User: The target is a bacterial RelE/ParE-family toxin from a type II toxin-antitoxin system.
Target sequence: MAYAISYAASAATTLRKLGQRTARRLREAIGKLARAPRPPGFIQLKGGAGEMRIWVGDHRVIYEILDGEPVIMVPRIGHRREVYR
Starting nanobody, with residues numbered straight along the chain: QVQLQESGGGLVQAGESLRLSCAASGGTSRLEEMGWFRQAPGKEREFVASIDVYTGKTYAMDFVKGRFTISRDNSKNTLYLQMNSLKPEDTAVYYCAALDIYGDYNKPTDMSYWGQGTQVTVSS

Folding the sequences together gives this model.
């Protein structure tokens, strides 16, 4: 089963602000969720609405799997803090 | 909701050690990351070290590498900072902090919850 991918406004804005190479890597990794929503390294976050987390390089991608739609909703994309080196 | 309580601060001589603890309580199931920050008088609060709650991976600033070790007891929701070879420039209020799964992740100070701080004073 293939899910449609949907971005919340804030996640879409984050992608538009990133450099072209970084945004392409993120879109490619997120696009793969459509056919494999639980890729290696995924984590289901506790205490919320069942959101998942993956890392793409230094970027944290938060998403939800909505099986009834079927849709992968991406509400947030964040960057690991640069000073953590 | 989430409450963070630091302990273990104090006055020590240069070269000595201290171990800081941070007990987390309340709705801790949503925590994604925990860490230590510090603020010296007249300076901005700065990141010291953090740990990913899910993977256990740690991150630390270069100025404390090899001297400070962060760790977490998952069963007790307690974060630790072992501080060895302390220097006078380590003198600061040390804050425990935690990131909620819905929190921002773009700036060092983007933590969702903060403790009240514990004073560490290192005399020469």
């Amino acid at each position: 089963m293939a899910y449609a991918i949907s971005y919340a406004a804030s996640a879409a804005t984050t992608l538009r602000k990133l450099g072209q190479r970084t945004a392409r890597r993120l879109r490619e990794a997120i696009g793969k969720l459509a056919r494999a929503p639980r890729p290696p390294g995924f984590i289901q976050l506790k205490g919320g609405a069942g959101e998942m987390r993956i890392w793409v390089g230094d970027h944290r991608v938060i998403y939800e799997i909505l099986d009834g739609e079927p849709v992968i909703m991406v509400p947030r994309i964040g960057h690991r803090r640069e000073v953590y080196r | 909701q989430v409450q963070l309580q630091e302990s273990g601060g104090g006055l020590v001589q240069a070269g000595e050690s201290l171990r800081l603890s941070c007990a987390a309580s309340g709705g801790t199931s949503r925590l994604e990351e925990m860490g230590w920050f510090r603020q010296a008088p007249g300076k901005e609060r700065e990141f010291v070290a953090s740990i990913d709650v899910y993977t256990g991976k740690t991150y630390a600033m270069d100025f404390v590498k090899g001297r400070f070790t962060i760790s977490r007891d998952n069963s007790k929701n307690t974060l630790y900072l072992q501080m060895n070879s302390l220097k006078p420039e380590d003198t600061a209020v040390y804050y425990c902090a935690a990131l909620d799964i819905y929190g921002d992740y773009n700036k060092p100070t983007d933590m969702s919850y903060w403790g009240q701080g514990t004073q560490v004073t290192v005399s020469s």
Every structure and every binding outcome discussed here is computed, not measured. Round 1 is Y54R/L99Y/Y105F. In the starting model, Y54 in CDR2 lies against target I43 and L45 and hydrogen-bonds to the backbone of K46. In CDR3, L99 only grazes target R81, while Y105 covers W55, R60, H79, R80 and R81. In which direction is this set predicted to push binding?

Advisor: Downward, by a wide predicted margin, so the start remains the best design so far. The model finds no dependable placement for the variant, so its new contacts can't be read. One likely factor is R54, which brings positive charge to a spot beside target K46. The three replacements came together, so none can be blamed alone.

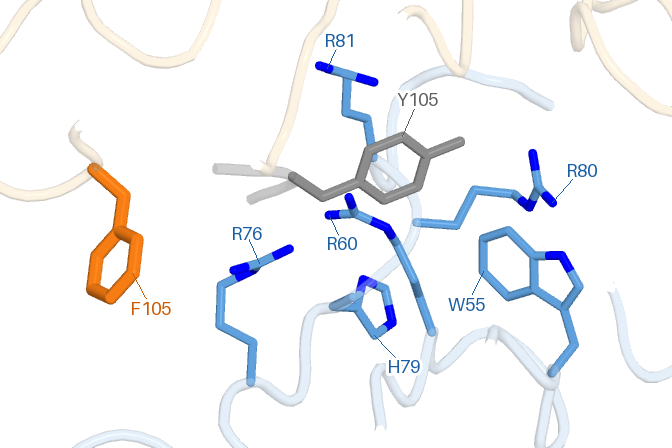
Y105F on the binder (old side chain gray, new one orange) laid onto the earlier pose, near target W55, R60, H79, R80 and R81 (blue). The close-ups each come from a single predicted structure, whose polar contacts are dashed; only those that persist from model to model count as bonds in the text.

User: Round 2 is E32L/S50N/Y59L. E32 in CDR1 forms salt bridges with target R53 and R60. In CDR2, S50 has no steady contact, and Y59 packs on R80 and hydrogen-bonds to it. Does the variant still hold onto the target as well as before, by prediction?

Advisor: No, it is predicted to hold on far less well, and the best design so far is unchanged. Again there is no trustworthy pose. E32L removes a negative charge that faces two target arginines, which probably hurts, though the other two replacements may share the cost.

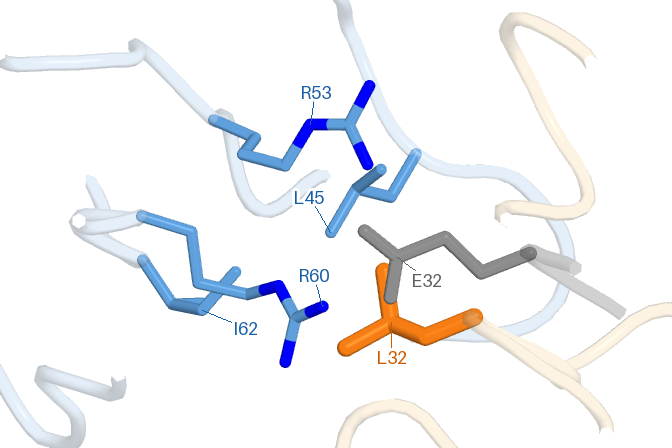
E32L on the binder, with target L45, R53, R60 and I62.

User: Round 3 is S29T/S50L/Y59F. S29 in CDR1 lightly touches target K46 and G47, S50 still has no steady contact, and Y59 makes the same R80 contacts. If the binder carried all three, would its predicted binding get stronger?

Advisor: No, it is predicted to stay about the same, so the best design so far stands. T29 grazes K46, L50 grazes R81, and F59 loses its steady contact with the target. Y54 gains some packing on K46. The hydrogen bond from Y59 to R80 therefore looks dispensable, at least in this company.

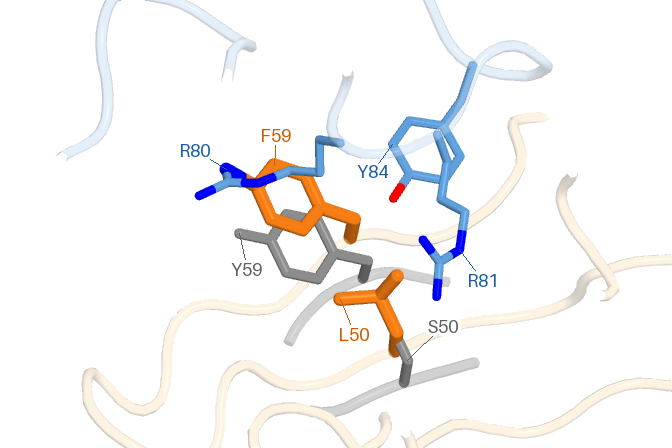
Y59F and S50L on the binder, with target R80, R81 and Y84.

User: Round 4 is K107E/M111Q, both in CDR3. Each old side chain makes only slight contact with target R81. Can this variant out-bind the best design so far, by prediction?

Advisor: No, it is predicted to fall short, and the best design so far is kept. The variant has no reliable pose. A glutamate near R81 might look attractive on charge alone, so the contacts leave this loss unexplained.

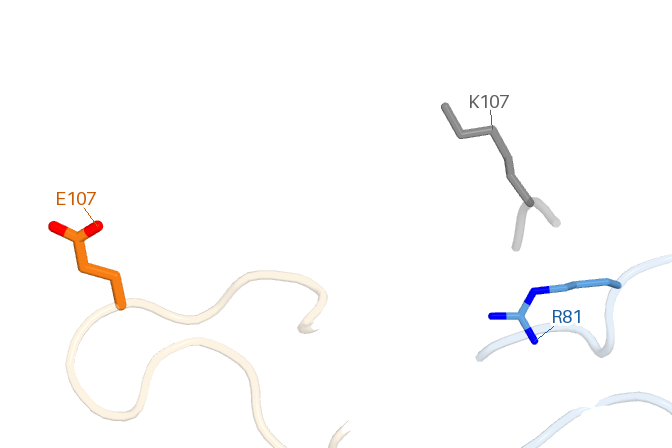
K107E on the binder, laid onto the earlier pose, with target R81.

User: Round 5 is Y105T alone. Y105 is the CDR3 tyrosine spread over target W55, R60, H79, R80 and R81. Keep or toss, for predicted binding?

Advisor: Keep; binding is predicted to improve, and this becomes the best design so far. T105 gives up the broad aromatic contact but hydrogen-bonds to R60 and to the backbone of H79, with a further backbone-to-backbone bond to H79. Framework residue F47 also gains packing on target E82. A small polar side chain seems to suit this spot better than a bulky ring.

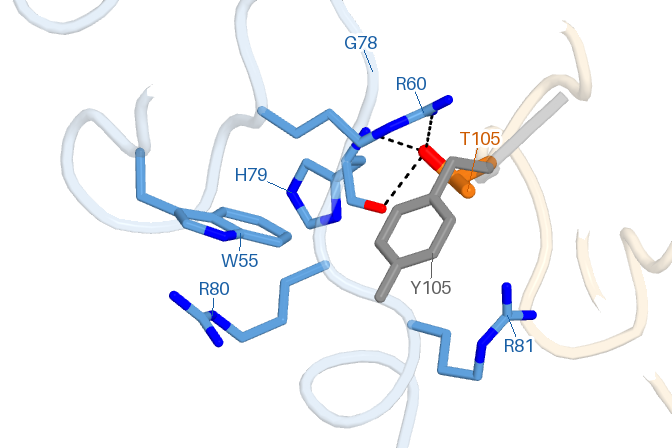
Y105T on the binder, with target W55, R60, G78, H79, R80 and R81.

User: Round 6 is D52E/Y54F/Y102F. D52 in CDR2 has a salt bridge with target R53, and Y54 keeps its I43, L45 and K46 contacts. In CDR3, Y102 packs on E51 and hydrogen-bonds to it, while its own backbone bonds to R76. Real talk, is this set bad news for predicted binding?

Advisor: Yes, binding is predicted to suffer badly, and the T105 design stays in front. No dependable pose emerges. Both phenylalanines lack the hydroxyl that lets tyrosine hydrogen-bond, which may contribute, but the round can't separate them from D52E.

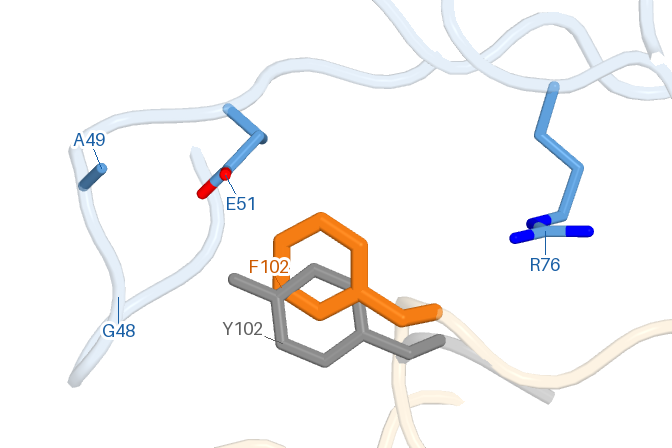
Y102F on the binder, with target G48, A49, E51 and R76.

User: Round 7 is T55V/Y59A/P108K. T55 in CDR2 skims target I43 and R53. Y59 bonds to R80 and packs on R80 and E82. P108 in CDR3 packs on Y84, and its backbone bonds to R81. In which direction is binding predicted to go?

Advisor: Downward, so the best design so far holds. The binder shifts on the target. V55 touches much the same residues as before, A59 now rests on Y84, and K108 keeps the backbone bond to R81 while packing on E82 and V83. R30 loses its packing on G47. With contacts both gained and lost, no single cause stands out.

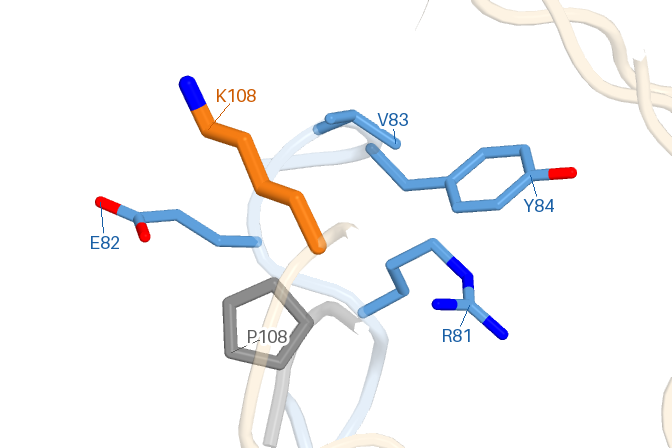
P108K on the binder, with target R81, E82, V83 and Y84.

User: Round 8 is S29H/N106L/K107M. S29 grazes target K46 and G47. In CDR3, the backbone of N106 bonds to Y84, and K107 lightly touches R81 and Y84. Is the variant predicted to hold onto the target as well as before?

Advisor: No, it is predicted to hold on much less well, and the best design so far is unchanged. H29 still only grazes K46 and G47. L106 keeps its backbone bond and packs on R80 and Y84, while M107 packs on V83. E32 loses packing on R60, but E33 gains a salt bridge with R80. These contacts don't account for so large a drop.

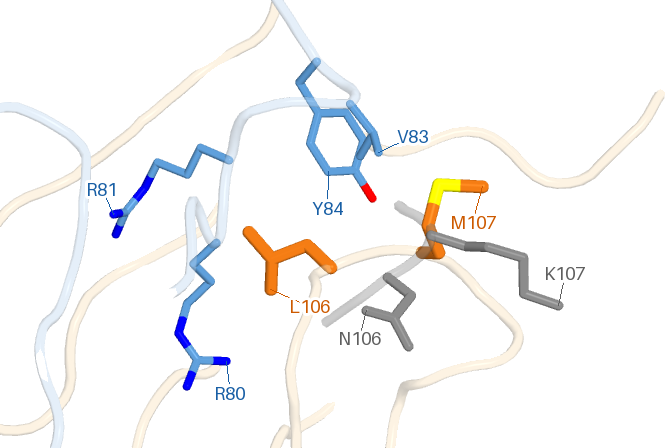
N106L and K107M on the binder, old binder laid onto the new pose, with target R80, R81, V83 and Y84.

User: Round 9 is D104E/T105Y/P108D, all in CDR3. D104 has a salt bridge with target R76, T105 has its bonds to R60 and H79, and P108 packs on Y84 with a backbone bond to R81. If the binder carried these, would predicted binding get stronger?

Advisor: No, it is predicted to weaken sharply instead, and the best design so far is kept. E104 and D108 have no steady contact with the target. Y105 still bonds to R60 and packs on R60, G78 and H79, but the hydrogen bonds to H79 are gone. Losing several polar links at once is a plausible reason, with no way to divide the blame.

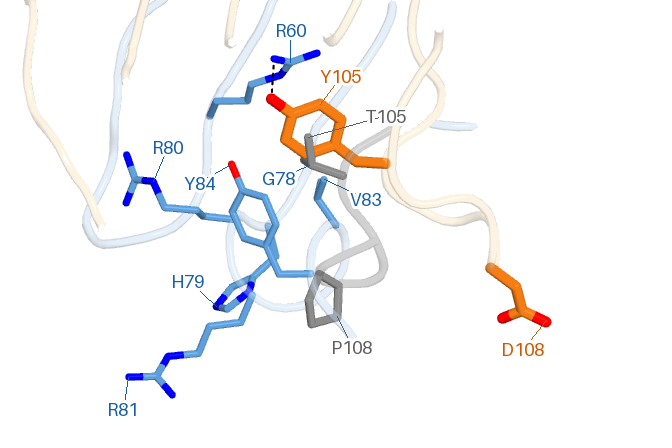
T105Y and P108D on the binder, with target R60, G78, H79, R81 and Y84.

User: Round 10 is I101W/N106H. I101 in CDR3 packs on target L45, and its backbone bonds to R60. The backbone of N106 bonds to Y84. Can this variant out-bind the best design so far, by prediction?

Advisor: Yes, it is predicted to, and it takes over as the best design so far. W101 packs on L45, K46, G48, E51 and I62, and its side chain bonds to the backbone of K46. H106 merely grazes E51. The pose shifts, moving the salt bridge of E33 from R81 to R60. The larger aromatic surface of W101 is the likelier help, though H106 came with it.

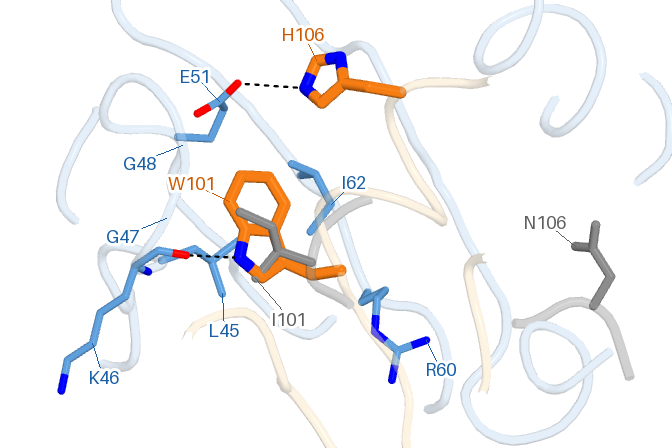
I101W and N106H on the binder, with target L45, K46, G48, E51 and I62.

User: Round 11 is Y54M/T55F/Y102N. Y54 now packs on target I43, L45 and K46 and bonds to the backbone of K46. T55 skims R53, and Y102 packs on G48. Keep or toss, for predicted binding?

Advisor: Toss; binding is predicted to worsen greatly, and the W101 design remains the best so far. The variant has no trustworthy pose. Methionine can't replace the tyrosine's hydroxyl or its aromatic ring, which may matter at position 54, but all three replacements are candidates.

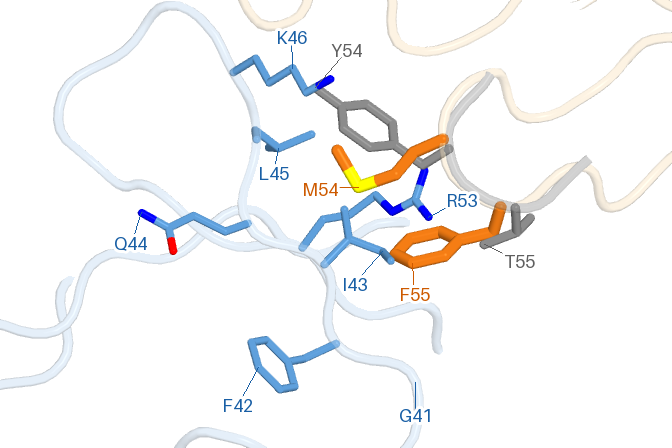
Y54M and T55F on the binder, laid onto the earlier pose, with target I43, L45, K46 and R53.

User: Round 12 is D104Y alone. D104 has a salt bridge with target R76 and packs on R76 and V83. Real talk, is this bad news for predicted binding?

Advisor: Yes, binding is predicted to suffer heavily, so D104 stays in the best design so far. Here the loss belongs to this one replacement, in this background. Without a reliable pose, the contacts can't say why.

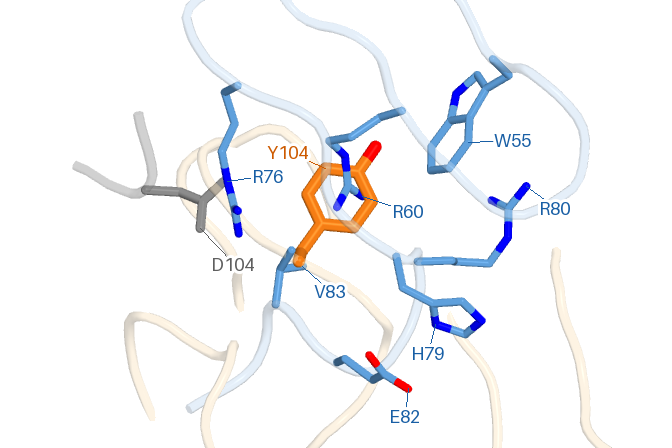
D104Y on the binder, laid onto the earlier pose, with target R60, R76 and V83.

User: Round 13 is E32D/D104Y/P108S. E32 has salt bridges with target R53 and R60 and packs on R60. D104 has its R76 and V83 contacts, and P108 no longer has a steady one. In which direction is binding predicted to move?

Advisor: Upward, and this becomes the best design so far. D32 keeps both salt bridges, and S108 touches nothing steadily. Y104 hydrogen-bonds to R60, packs on R60 and I62, and its backbone bonds to R76. R30 also bonds to the backbone of G47, and D52 to W55. Y104 now has a well-defined place against R60, which probably helps. Since D104Y alone was predicted to fail, the benefit seems to depend on E32D, P108S or both.

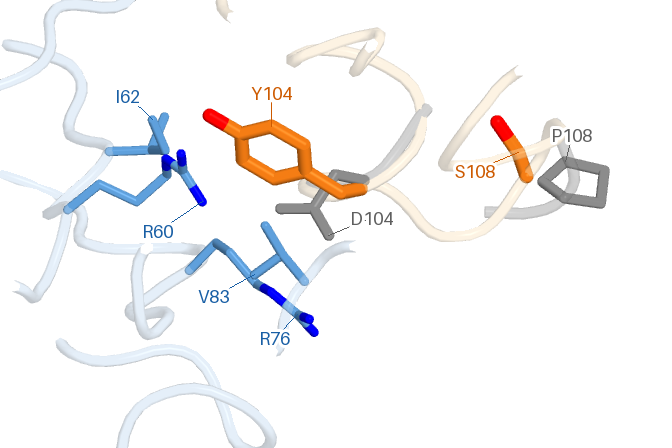
D104Y and P108S on the binder, with target R60, I62, R76 and V83.

User: Round 14 is Y104R alone, replacing the tyrosine that contacts target R60, I62 and R76. Is the variant predicted to hold on as well as before?

Advisor: No, it is predicted to hold on far less well, and Y104 stays in the best design so far. R104 keeps the backbone bond to R76 and packs on V83, but loses R60 and I62. Positive charge placed among target arginines is a likely problem.

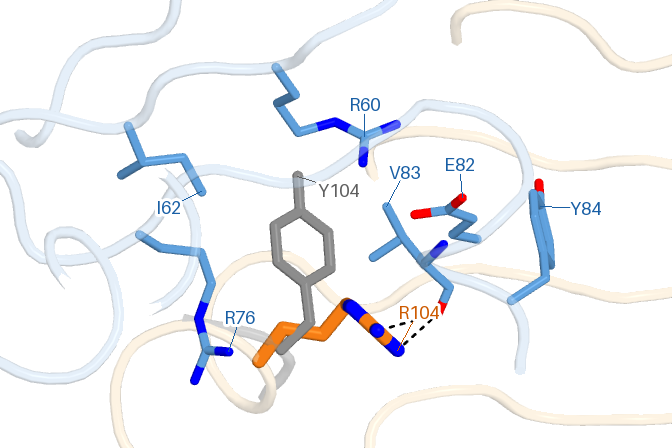
Y104R on the binder, with target R60, I62, R76 and V83.

User: Round 15 is Y54T/Y102K/Y104L. Y54 packs on target I43, L45 and K46 and bonds to the backbone of K46. Y102 grazes G47 and G48, and Y104 has its R60, I62 and R76 contacts. If the binder carried these, would predicted binding get stronger?

Advisor: No, it is predicted to weaken severely, and the best design so far is unchanged. T54 reaches only I43, and L104 has no steady contact. K102 gains a salt bridge with E51, which evidently doesn't compensate. Losing two well-placed aromatic side chains is the probable reason, though their shares can't be separated.

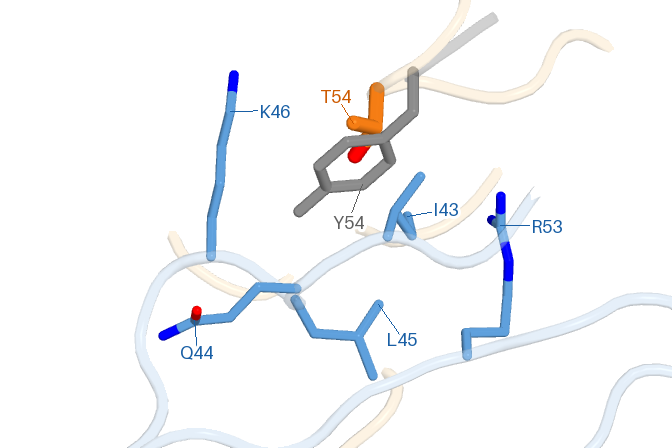
Y54T on the binder, with target I43, L45, K46 and R53.

User: Round 16 is W101I/H106N. W101 packs on target L45, K46, G48 and E51 and bonds to the backbone of K46, while H106 grazes E51. Can this variant out-bind the best design so far, by prediction?

Advisor: No, it is predicted to fall far short, and W101 and H106 stay. I101 packs only on L45, and N106 grazes H79. The pose shifts: Y102 regains contacts with E51 and R76, but E33 and F37 come away from Y84. The smaller isoleucine probably covers too little of the surface, although H106N came along too.

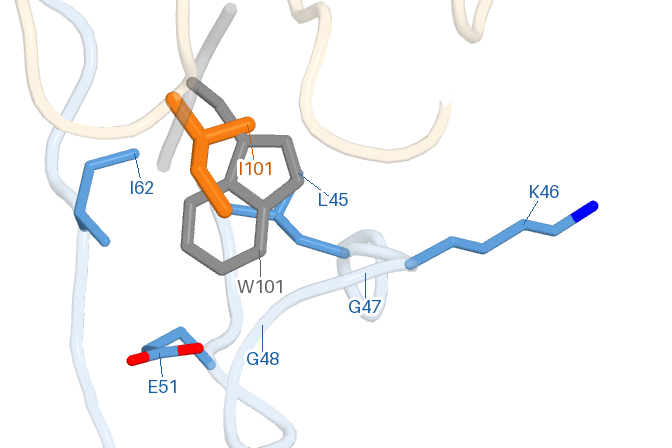
W101I on the binder, with target L45, K46, G48, E51 and I62.

User: Round 17 is E33M/Y59D/L99M. E33 in CDR1 has a salt bridge with target R60 and packs on Y84. Y59 packs on R80 and bonds to it, and L99 packs on V83 and Y84. Keep or toss, for predicted binding?

Advisor: Toss; binding is predicted to worsen greatly, and the best design so far stands. No dependable pose appears. E33M removes a negative charge facing R60, a likely cost, but the round doesn't isolate it.

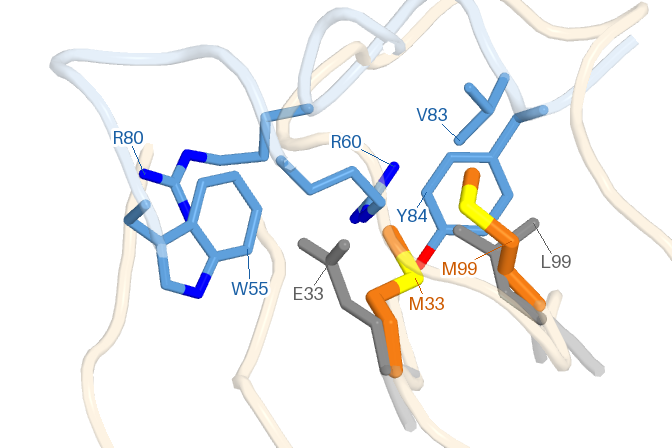
E33M and L99M on the binder, laid onto the earlier pose, with target R60, V83 and Y84.

User: Which design finishes on top, and what does this target want from a binder?

Advisor: The round 13 design, which carries E32D, I101W, D104Y, Y105T, N106H and P108S and is predicted to bind far better than the start.
Final sequence: QVQLQESGGGLVQAGESLRLSCAASGGTSRLDEMGWFRQAPGKEREFVASIDVYTGKTYAMDFVKGRFTISRDNSKNTLYLQMNSLKPEDTAVYYCAALDWYGYTHKSTDMSYWGQGTQVTVSS

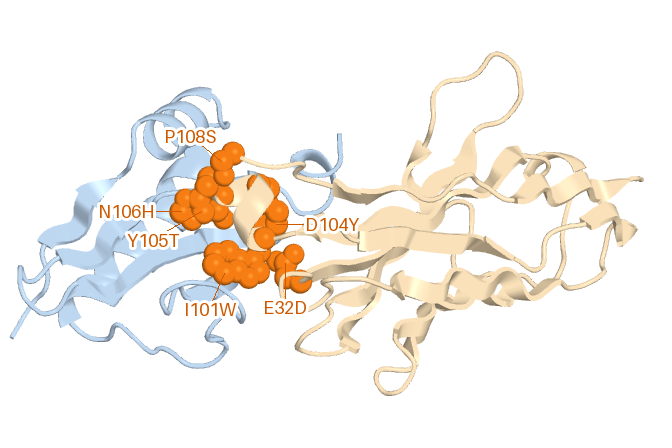
The whole final complex, target pale blue and binder pale orange, with side chains that differ from the start as orange spheres.

The predictions favor negative charge facing the target's arginines. D32 and D52 pair with R53, and D32 and E33 with R60. Position 32 accepts either acid in the rounds tried, while the sets that removed the charge at 32 or 33 fared far worse.

They also favor aromatic side chains at three places. Y54 and W101 cover the I43 to G48 stretch, and both bond to the backbone of K46. Y104 rests on R60 and I62, but its benefit depends on the surrounding sequence. Position 105 favors a small polar threonine over tyrosine. L99 offers greasy contact to V83 and Y84, though its own importance was never isolated.

What to avoid is extra positive charge near the arginines, shown most clearly by Y104R, and shrinking W101 or Y54, with the caution that those replacements always had company. Y59 looks more forgiving, since one set with phenylalanine there held level. K107 sits near R76 with like charge, yet the set containing K107E was predicted to be worse, so a charge swap there is no sure repair.